# Nanobody recognition of an LprI-like domain

The target is the lysozyme inhibitor LprI-like N-terminal domain-containing protein from Novosphingobium sp. KN65.2.

Target sequence: MRAKNLGILGKVNPMAEPMTNYEMKVAQGEQLAVAETQLQSVLTDLESELSSLEIEALRQVQSQWRAYRDGLRNFAMRRYDGGTNASLAGIAAALQETRRRTNELLQEISDRTIERRP

Starting nanobody, numbered sequentially rather than by an antibody scheme: QVQLQESGGGLVQPGGSLRLSCAASGFDSSIKTMGWFRQAPGKEREFVAASWRRARVSNYADSVKGRFTISTDNAKNTVYLQMNSLNSGDTAVYYCAASSSTNLYSTGPSDMDYWGQGTQVTVSS

Computed backbone of the complex, before any changes:
């Protein structure tokens, strides 16, 4: 297999090639990092509306949630026998769950506004 | 009846800056996000940036990250788009949009409930 798919050798192939698994892993990892930053921003905003006791309770929930997300990632990785495919599946599961949690917390902020007069 | 009115468009040189404003009237408290889309000639309307009004969280199209900043003045029900380091690819009609959705990742035009009439931004060549 010389230079049939030159994407490995520095992208000199003029044909439209699908992204390699490695390139997809890097792209999804960057998306996960952005999603984690967005989640932290929403948590900070929610905490600004909470009492000290509520903040402690929320942090306990987030600790349990983080363990849950890590479990989802590991479970998704087990569909494969290692390597880049397992890593891809794990990152995708973590990304999806991180985004889902962010939207859930945004809904919590919205629900508190409805129940409390501004 | 929510009405969105954009302002601040105009002609600017490459590398320049421009600030867009969008004022909402008739604002319904169910509106959770406000943001900006743009449409260049011959292209589909595309997402630029959005801000969730109650949280200090924003989402940006990759093509504008680091150059554009969305912000809000909730007392005036107004959203702003600061556009820096403009280039010819930024030439478009910019539309203000608003949604009752809390989903930060819903960035399609069909996800928006209200639209402004648009303001032209032209980056001279």
């Amino acid at each position: 297999m010389r230079a049939k798919n030159l994407g490995i050798l520095g992208k000199v192939n003029p044909m439209a090639e699908p992204m390699t698994n490695y390139e997809m892993k890097v792209a999804q990892g960057e998306q996960l990092a952005v999603a984690e930053t967005q989640l932290q921003s929403v948590l900070t905003d929610l905490e600004s509306e909470l009492s000290s006791l509520e903040i402690e309770a929320l942090r306990q929930v987030q600790s349990q949630w983080r363990a849950y997300r890590d479990g989802l990632r590991n479970f998704a990785m087990r569909r494969y026998d290692g390597g880049t495919n397992a890593s891809l599946a794990g990152i995708a599961a973590a990304l999806q769950e991180t985004r889902r949690r962010t939207n859930e917390l945004l809904q919590e902020i919205s629900d508190r506004t409805i129940e409390r007069r501004p | 009846q929510v009405q969105l009115q954009e302002s601040g468009g105009g002609l600017v040189q490459p590398g320049g800056s421009l600030r867009l404003s969008c004022a909402a009237s008739g604002f319904d408290s169910s509106i959770k996000t406000m943001g900006w889309f743009r449409q260049a000639p011959g292209k589909e309307r595309e997402f630029v940036a959005a801000s969730w009004r109650r949280a200090r969280v924003s989402n940006y199209a990759d093509s504008v990250k680091g150059r554009f900043t969305i912000s809000t003045d909730n007392a005036k029900n107004t959203v702003y788009l600061q556009m820096n380091s403009l280039n010819s690819g930024d030439t478009a009609v910019y539309y203000c949009a608003a949604s009752s959705s809390t989903n930060l990742y819903s960035t399609g035009p069909s996800d928006m409930d209200y639209w402004g009439q648009g303001t032209q931004v032209t980056v001279s060549s």

All structures and binding outcomes described here were computed, and none was measured.

## Round 1: L104->F

The substitution L104->F in the nanobody's CDR3 greatly improved predicted binding and was kept. Leucine had rested against target Q38, whereas phenylalanine packed on target L106 and retained the backbone hydrogen bond to target N103. The larger ring probably covered this hydrophobic part of the helix better. Hydrogen bonding to target S110 also passed from binder K32 to binder W52.

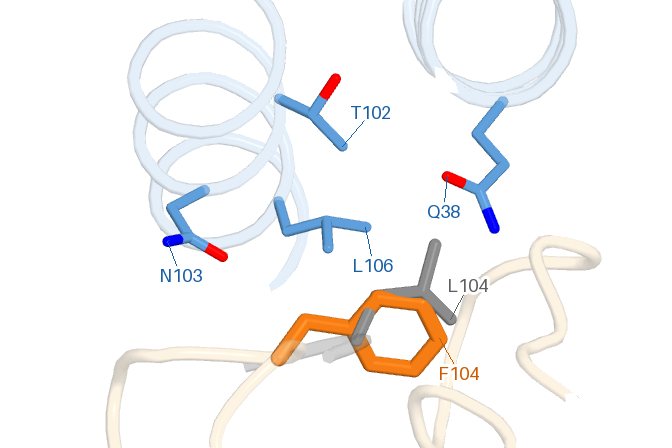
L104->F near target Q38, T102, N103 and L106, with the old side chain gray, the new one orange and target residues blue. The close-ups each come from a single predicted structure, whose polar contacts are dashed; some don't hold up in repeat predictions, and the text doesn't count them.

## Round 2: N103->Q

N103->Q in CDR3 was strongly disfavored by the calculation and was discarded. Glutamine still hydrogen-bonded to target N103, although binder W52 lost its bond to target S110. The extra methylene may have forced the loop to adjust, suggesting that the amide's reach mattered as well as its chemistry.

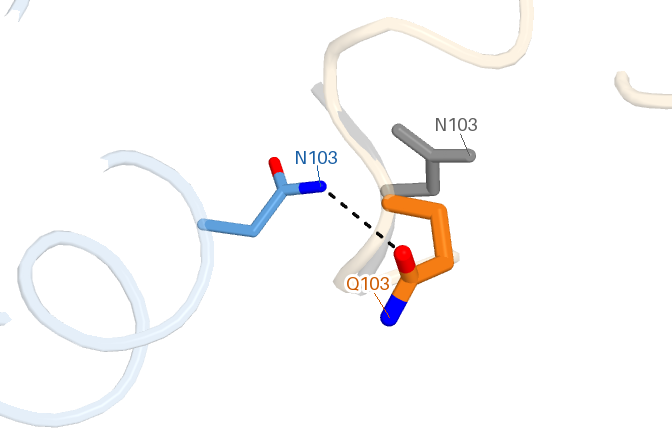
Binder N103->Q beside target N103.

## Round 3: A55->S + F104->L

A55->S + F104->L underperformed the best design so far in silico and was dropped. In CDR2, serine gained a hydrogen bond to target D45, which alanine had only grazed. In CDR3, leucine gave up the packing on target L106. Round 1 made the loss of phenylalanine the likelier cause.

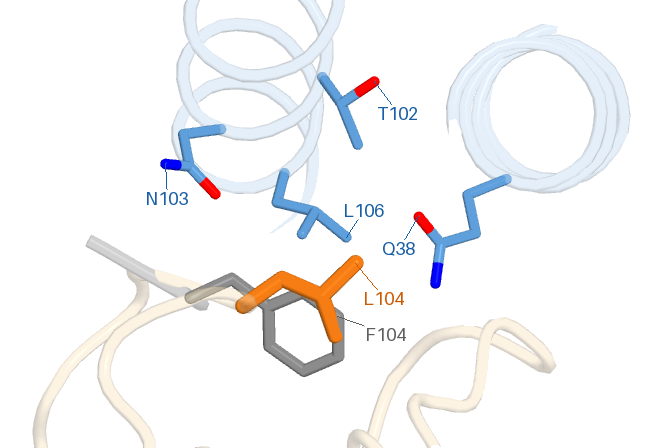
F104->L among target Q38, T102, N103 and L106.

## Round 4: R56->Y + F104->Y + Y105->P

R56->Y + F104->Y + Y105->P was far inferior by the score and was rejected. No reliable complex was predicted. The substitutions removed a salt bridge to target D45, added a hydroxyl to the ring beside target L106, and deleted the ring lying on target Q38, R99 and T102. Any of these, or proline's backbone constraint, could have contributed.

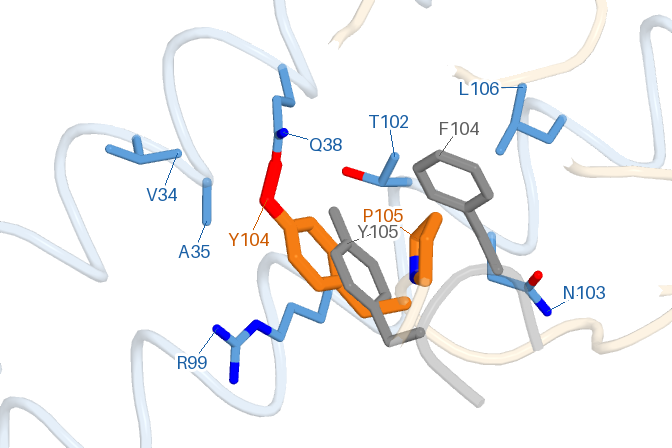
F104->Y + Y105->P with target V34, A35, Q38, R99, T102, N103 and L106.

## Round 5: S58->M + T102->R

Predicted binding was reduced by S58->M + T102->R, and neither was retained. Binder position 58 in CDR2 bonded to target Q38 through its backbone with either side chain. Binder position 102 in CDR3 still only brushed target N103 and Q107. Binder R56 lost its packing on target D45, but the contacts did not clearly explain the decline.

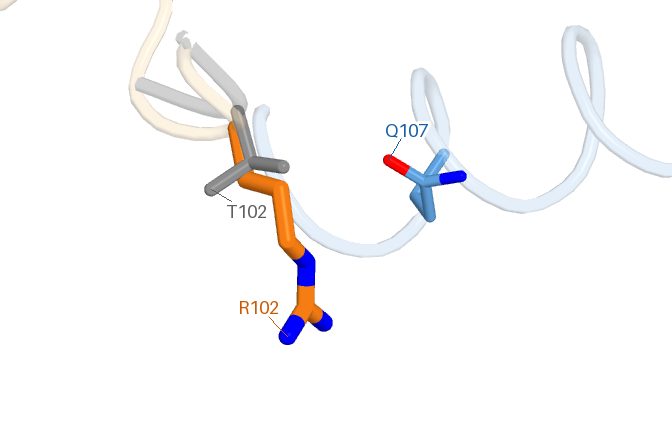
Binder T102->R beside target Q107.

## Round 6: R56->T + Y105->F

R56->T + Y105->F was favored by the calculation and became the best design so far. Threonine exchanged arginine's salt bridge with target D45 for side-chain hydrogen bonds to target S41 and D45, keeping the backbone bond. Phenylalanine lost tyrosine's hydrogen bond to target Q38, but packed on target Q38, R99, T102 and now N103. A short hydroxyl side chain and a plain ring apparently suited these sites, though their contributions were not separated.

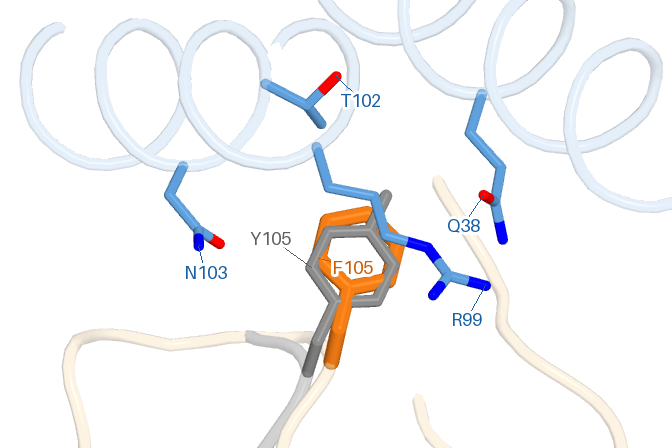
Y105->F against target Q38, R99, T102 and N103.

## Round 7: N59->T + N103->L + F105->Y

With N59->T + N103->L + F105->Y, predicted binding fell sharply, and the variant was set aside. Its placement on the target was uncertain. Binder N59 had been only loosely in touch with target Q38, and tyrosine at 105 had been accommodated earlier. Leucine, whose side chain cannot hydrogen-bond to target N103, was therefore a plausible but unproven cause.

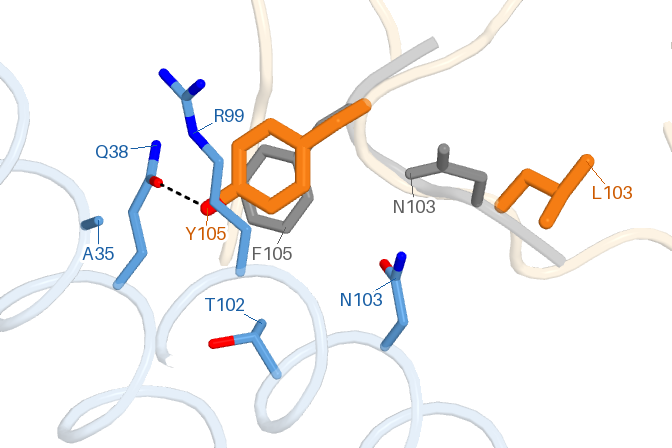
Binder F105->Y + N103->L near target A35, Q38, R99, T102 and N103.

## Round 8: W52->F + T56->G

The CDR2 pair W52->F + T56->G underperformed by a wide margin in silico and was not kept. Phenylalanine preserved packing on target L106 but could not hydrogen-bond to target S110. Glycine kept only the backbone bond to target D45, losing threonine's packing and hydroxyl contacts. New contacts between binder T102 and target Q107 evidently did not compensate.

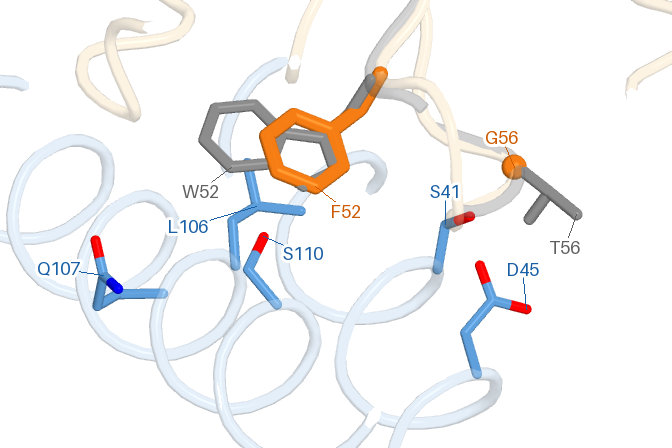
T56->G + W52->F with target S41, D45, L106, Q107 and S110.

## Round 9: W52->F + T56->S + F104->L

The calculation strongly disfavored W52->F + T56->S + F104->L, so it was discarded. Serine held the hydrogen bonds to target D45, but lost the packing there and the bond to target S41. Binder position 52 again lost its bond to target S110. Both F52 and L104 of the binder packed on target L106, so merely keeping that contact was not enough.

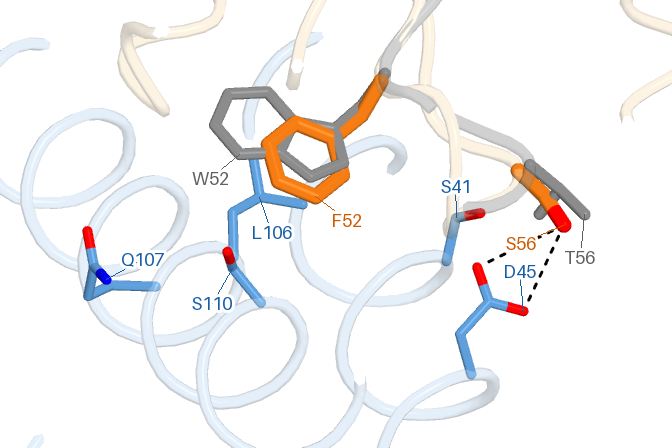
T56->S + W52->F beside target S41, D45, L106, Q107 and S110.

## Round 10: W52->H + T102->S

W52->H + T102->S left predicted binding essentially unchanged, and the best design so far stood. Histidine packed on target L106 without tryptophan's bond to target S110, while binder K32 gained a hydrogen bond to target Q107. Serine, like threonine, stayed peripheral. The bond to target S110 thus appeared dispensable here.

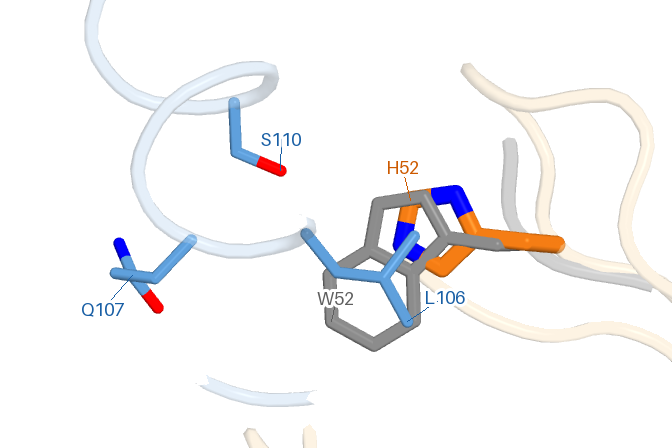
W52->H near target L106, Q107 and S110.

## Round 11: S29->R + F104->Y

S29->R + F104->Y was much inferior by the score and was dropped. The model found no dependable binding arrangement. Binder S29 in CDR1 had lain near target R117, where another arginine might be repelled. Tyrosine at 104 might have buried an unpaired hydroxyl, but as in round 4 it was not tested alone.

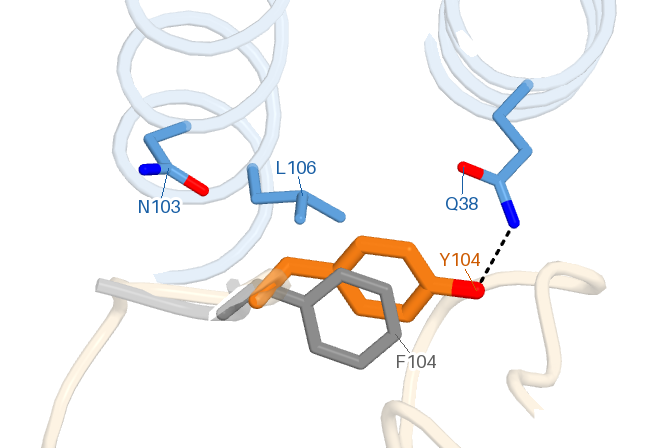
F104->Y with target Q38, N103 and L106.

## Round 12: T102->S

T102->S alone made no appreciable difference in silico and was not adopted. Both side chains made only glancing contact with target N103 and Q107, so the methyl group seemed to contribute little. This also implied that W52->H had been roughly neutral in round 10.

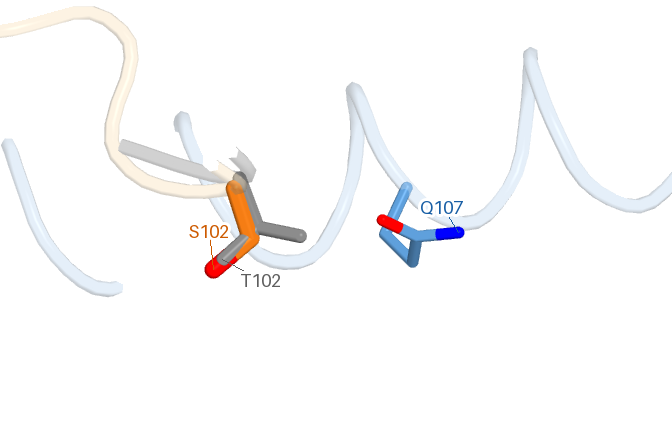
Binder T102->S next to target Q107.

## Round 13: A55->G

Predicted binding was greatly reduced by A55->G, which was rejected. The complex could no longer be modelled with confidence, although alanine had only lightly touched target D45, L106 and I109. Those contacts hardly explained so large an effect. Glycine's backbone freedom may have loosened CDR2.

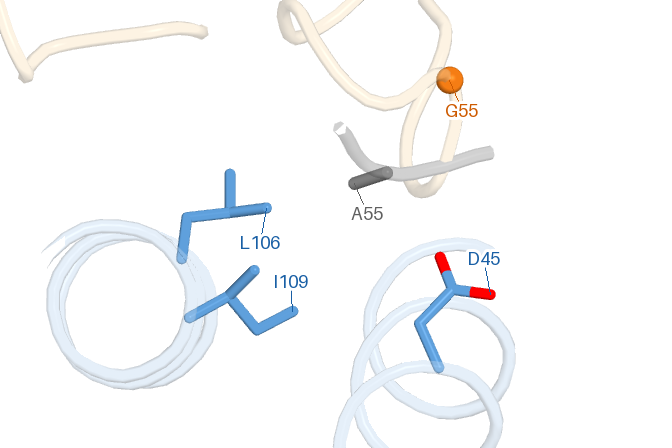
A55->G, laid onto the earlier design's pose, near target D45, L106 and I109.

## Round 14: W52->L + T56->S + N59->L

W52->L + T56->S + N59->L was heavily disfavored by the calculation and was abandoned. Without a trustworthy pose, its new contacts were unknown. It removed the ring against target L106, trimmed the side chain at target D45, and put a nonpolar group near target Q38. Their separate costs remained unresolved.

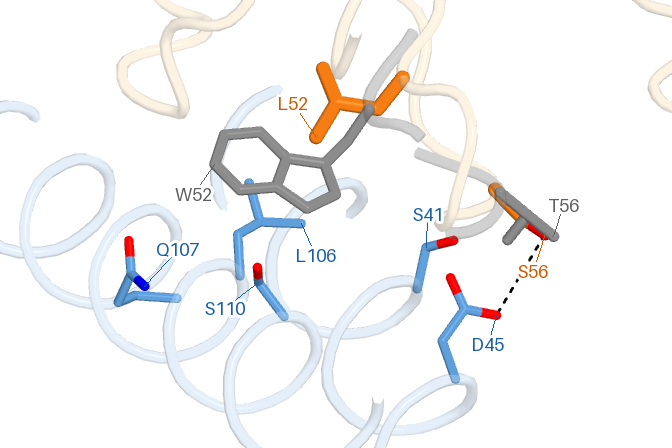
T56->S + W52->L with target S41, D45, L106, Q107 and S110.

## Round 15: W52->H + R54->W + A55->S

W52->H + R54->W + A55->S outperformed the best design so far in silico and replaced it. Histidine maintained packing on target L106. Tryptophan at 54 spread across target S110 and T113, where arginine had packed only on the latter, and serine hydrogen-bonded to target D45. Binder N59 gained a bond to target Q38, while binder T56 lost its bond to target S41. The broad indole and the added hydroxyl were both plausible contributors, but neither was isolated.

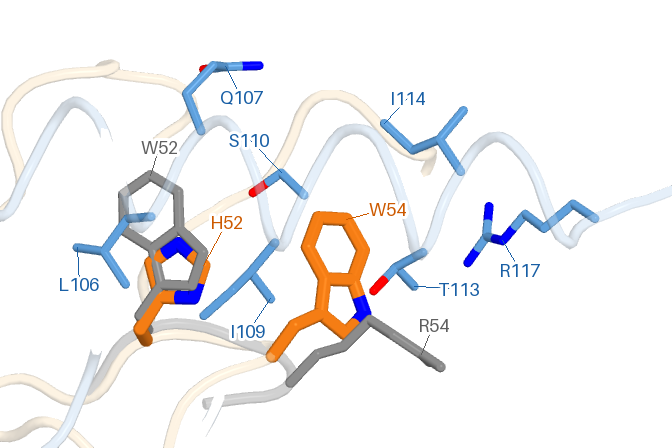
R54->W + W52->H along target L106, Q107, I109, S110, T113, I114 and R117.

## Round 16: S29->G + F104->V + F105->Y

S29->G + F104->V + F105->Y reduced predicted binding substantially and was not carried forward. Glycine lost serine's packing on target I114. Valine still packed on target L106 but lost the backbone bond to target N103, and binder N103 lost its bond there too. Tyrosine bonded to target Q38 as binder N59 let go. Despite new hydrogen bonds from binder H52 and T102, the pattern suggested a less well seated CDR3.

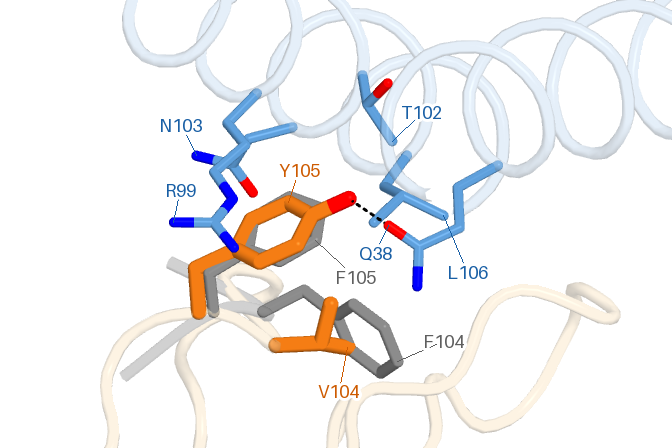
F105->Y + F104->V among target Q38, R99, T102, N103 and L106.

## The final design and the target's preferences

The round 15 design was the best overall, far superior to the start by the score and with a confidently predicted interface. It carried W52->H + R54->W + A55->S + R56->T + L104->F + Y105->F.

Final nanobody: QVQLQESGGGLVQPGGSLRLSCAASGFDSSIKTMGWFRQAPGKEREFVAASHRWSTVSNYADSVKGRFTISTDNAKNTVYLQMNSLNSGDTAVYYCAASSSTNFFSTGPSDMDYWGQGTQVTVSS

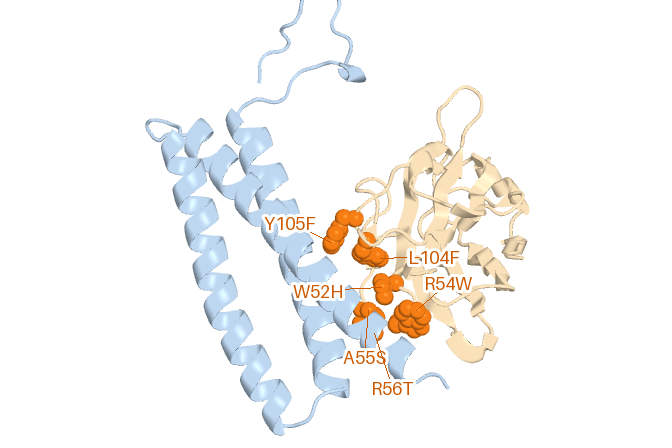
The final complex, with the target pale blue, the binder pale orange and side chains differing from the start as orange spheres.

The predictions favored rings laid against the target's helices. The clearest case was binder F104 on target L106, a residue also covered by binder V57 and by histidine or tryptophan at binder position 52. With support only from combined substitutions, they also favored binder F105 over target Q38, R99, T102 and N103, and binder W54 over target S110 and T113.

The preferred polar contacts came from short side chains: binder N103 at target N103 and, again only in combinations, binder S55 and T56 at target D45. Binder position 102 was peripheral and accepted threonine or serine.

The calculation argued most directly against glutamine at binder position 103, glycine at 55 and a return to leucine at 104. Tyrosine or valine at 104, glycine or serine at 56, phenylalanine or leucine at 52, and arginine at 29 or 102 appeared only in disfavored combinations, so the case for avoiding each was less certain.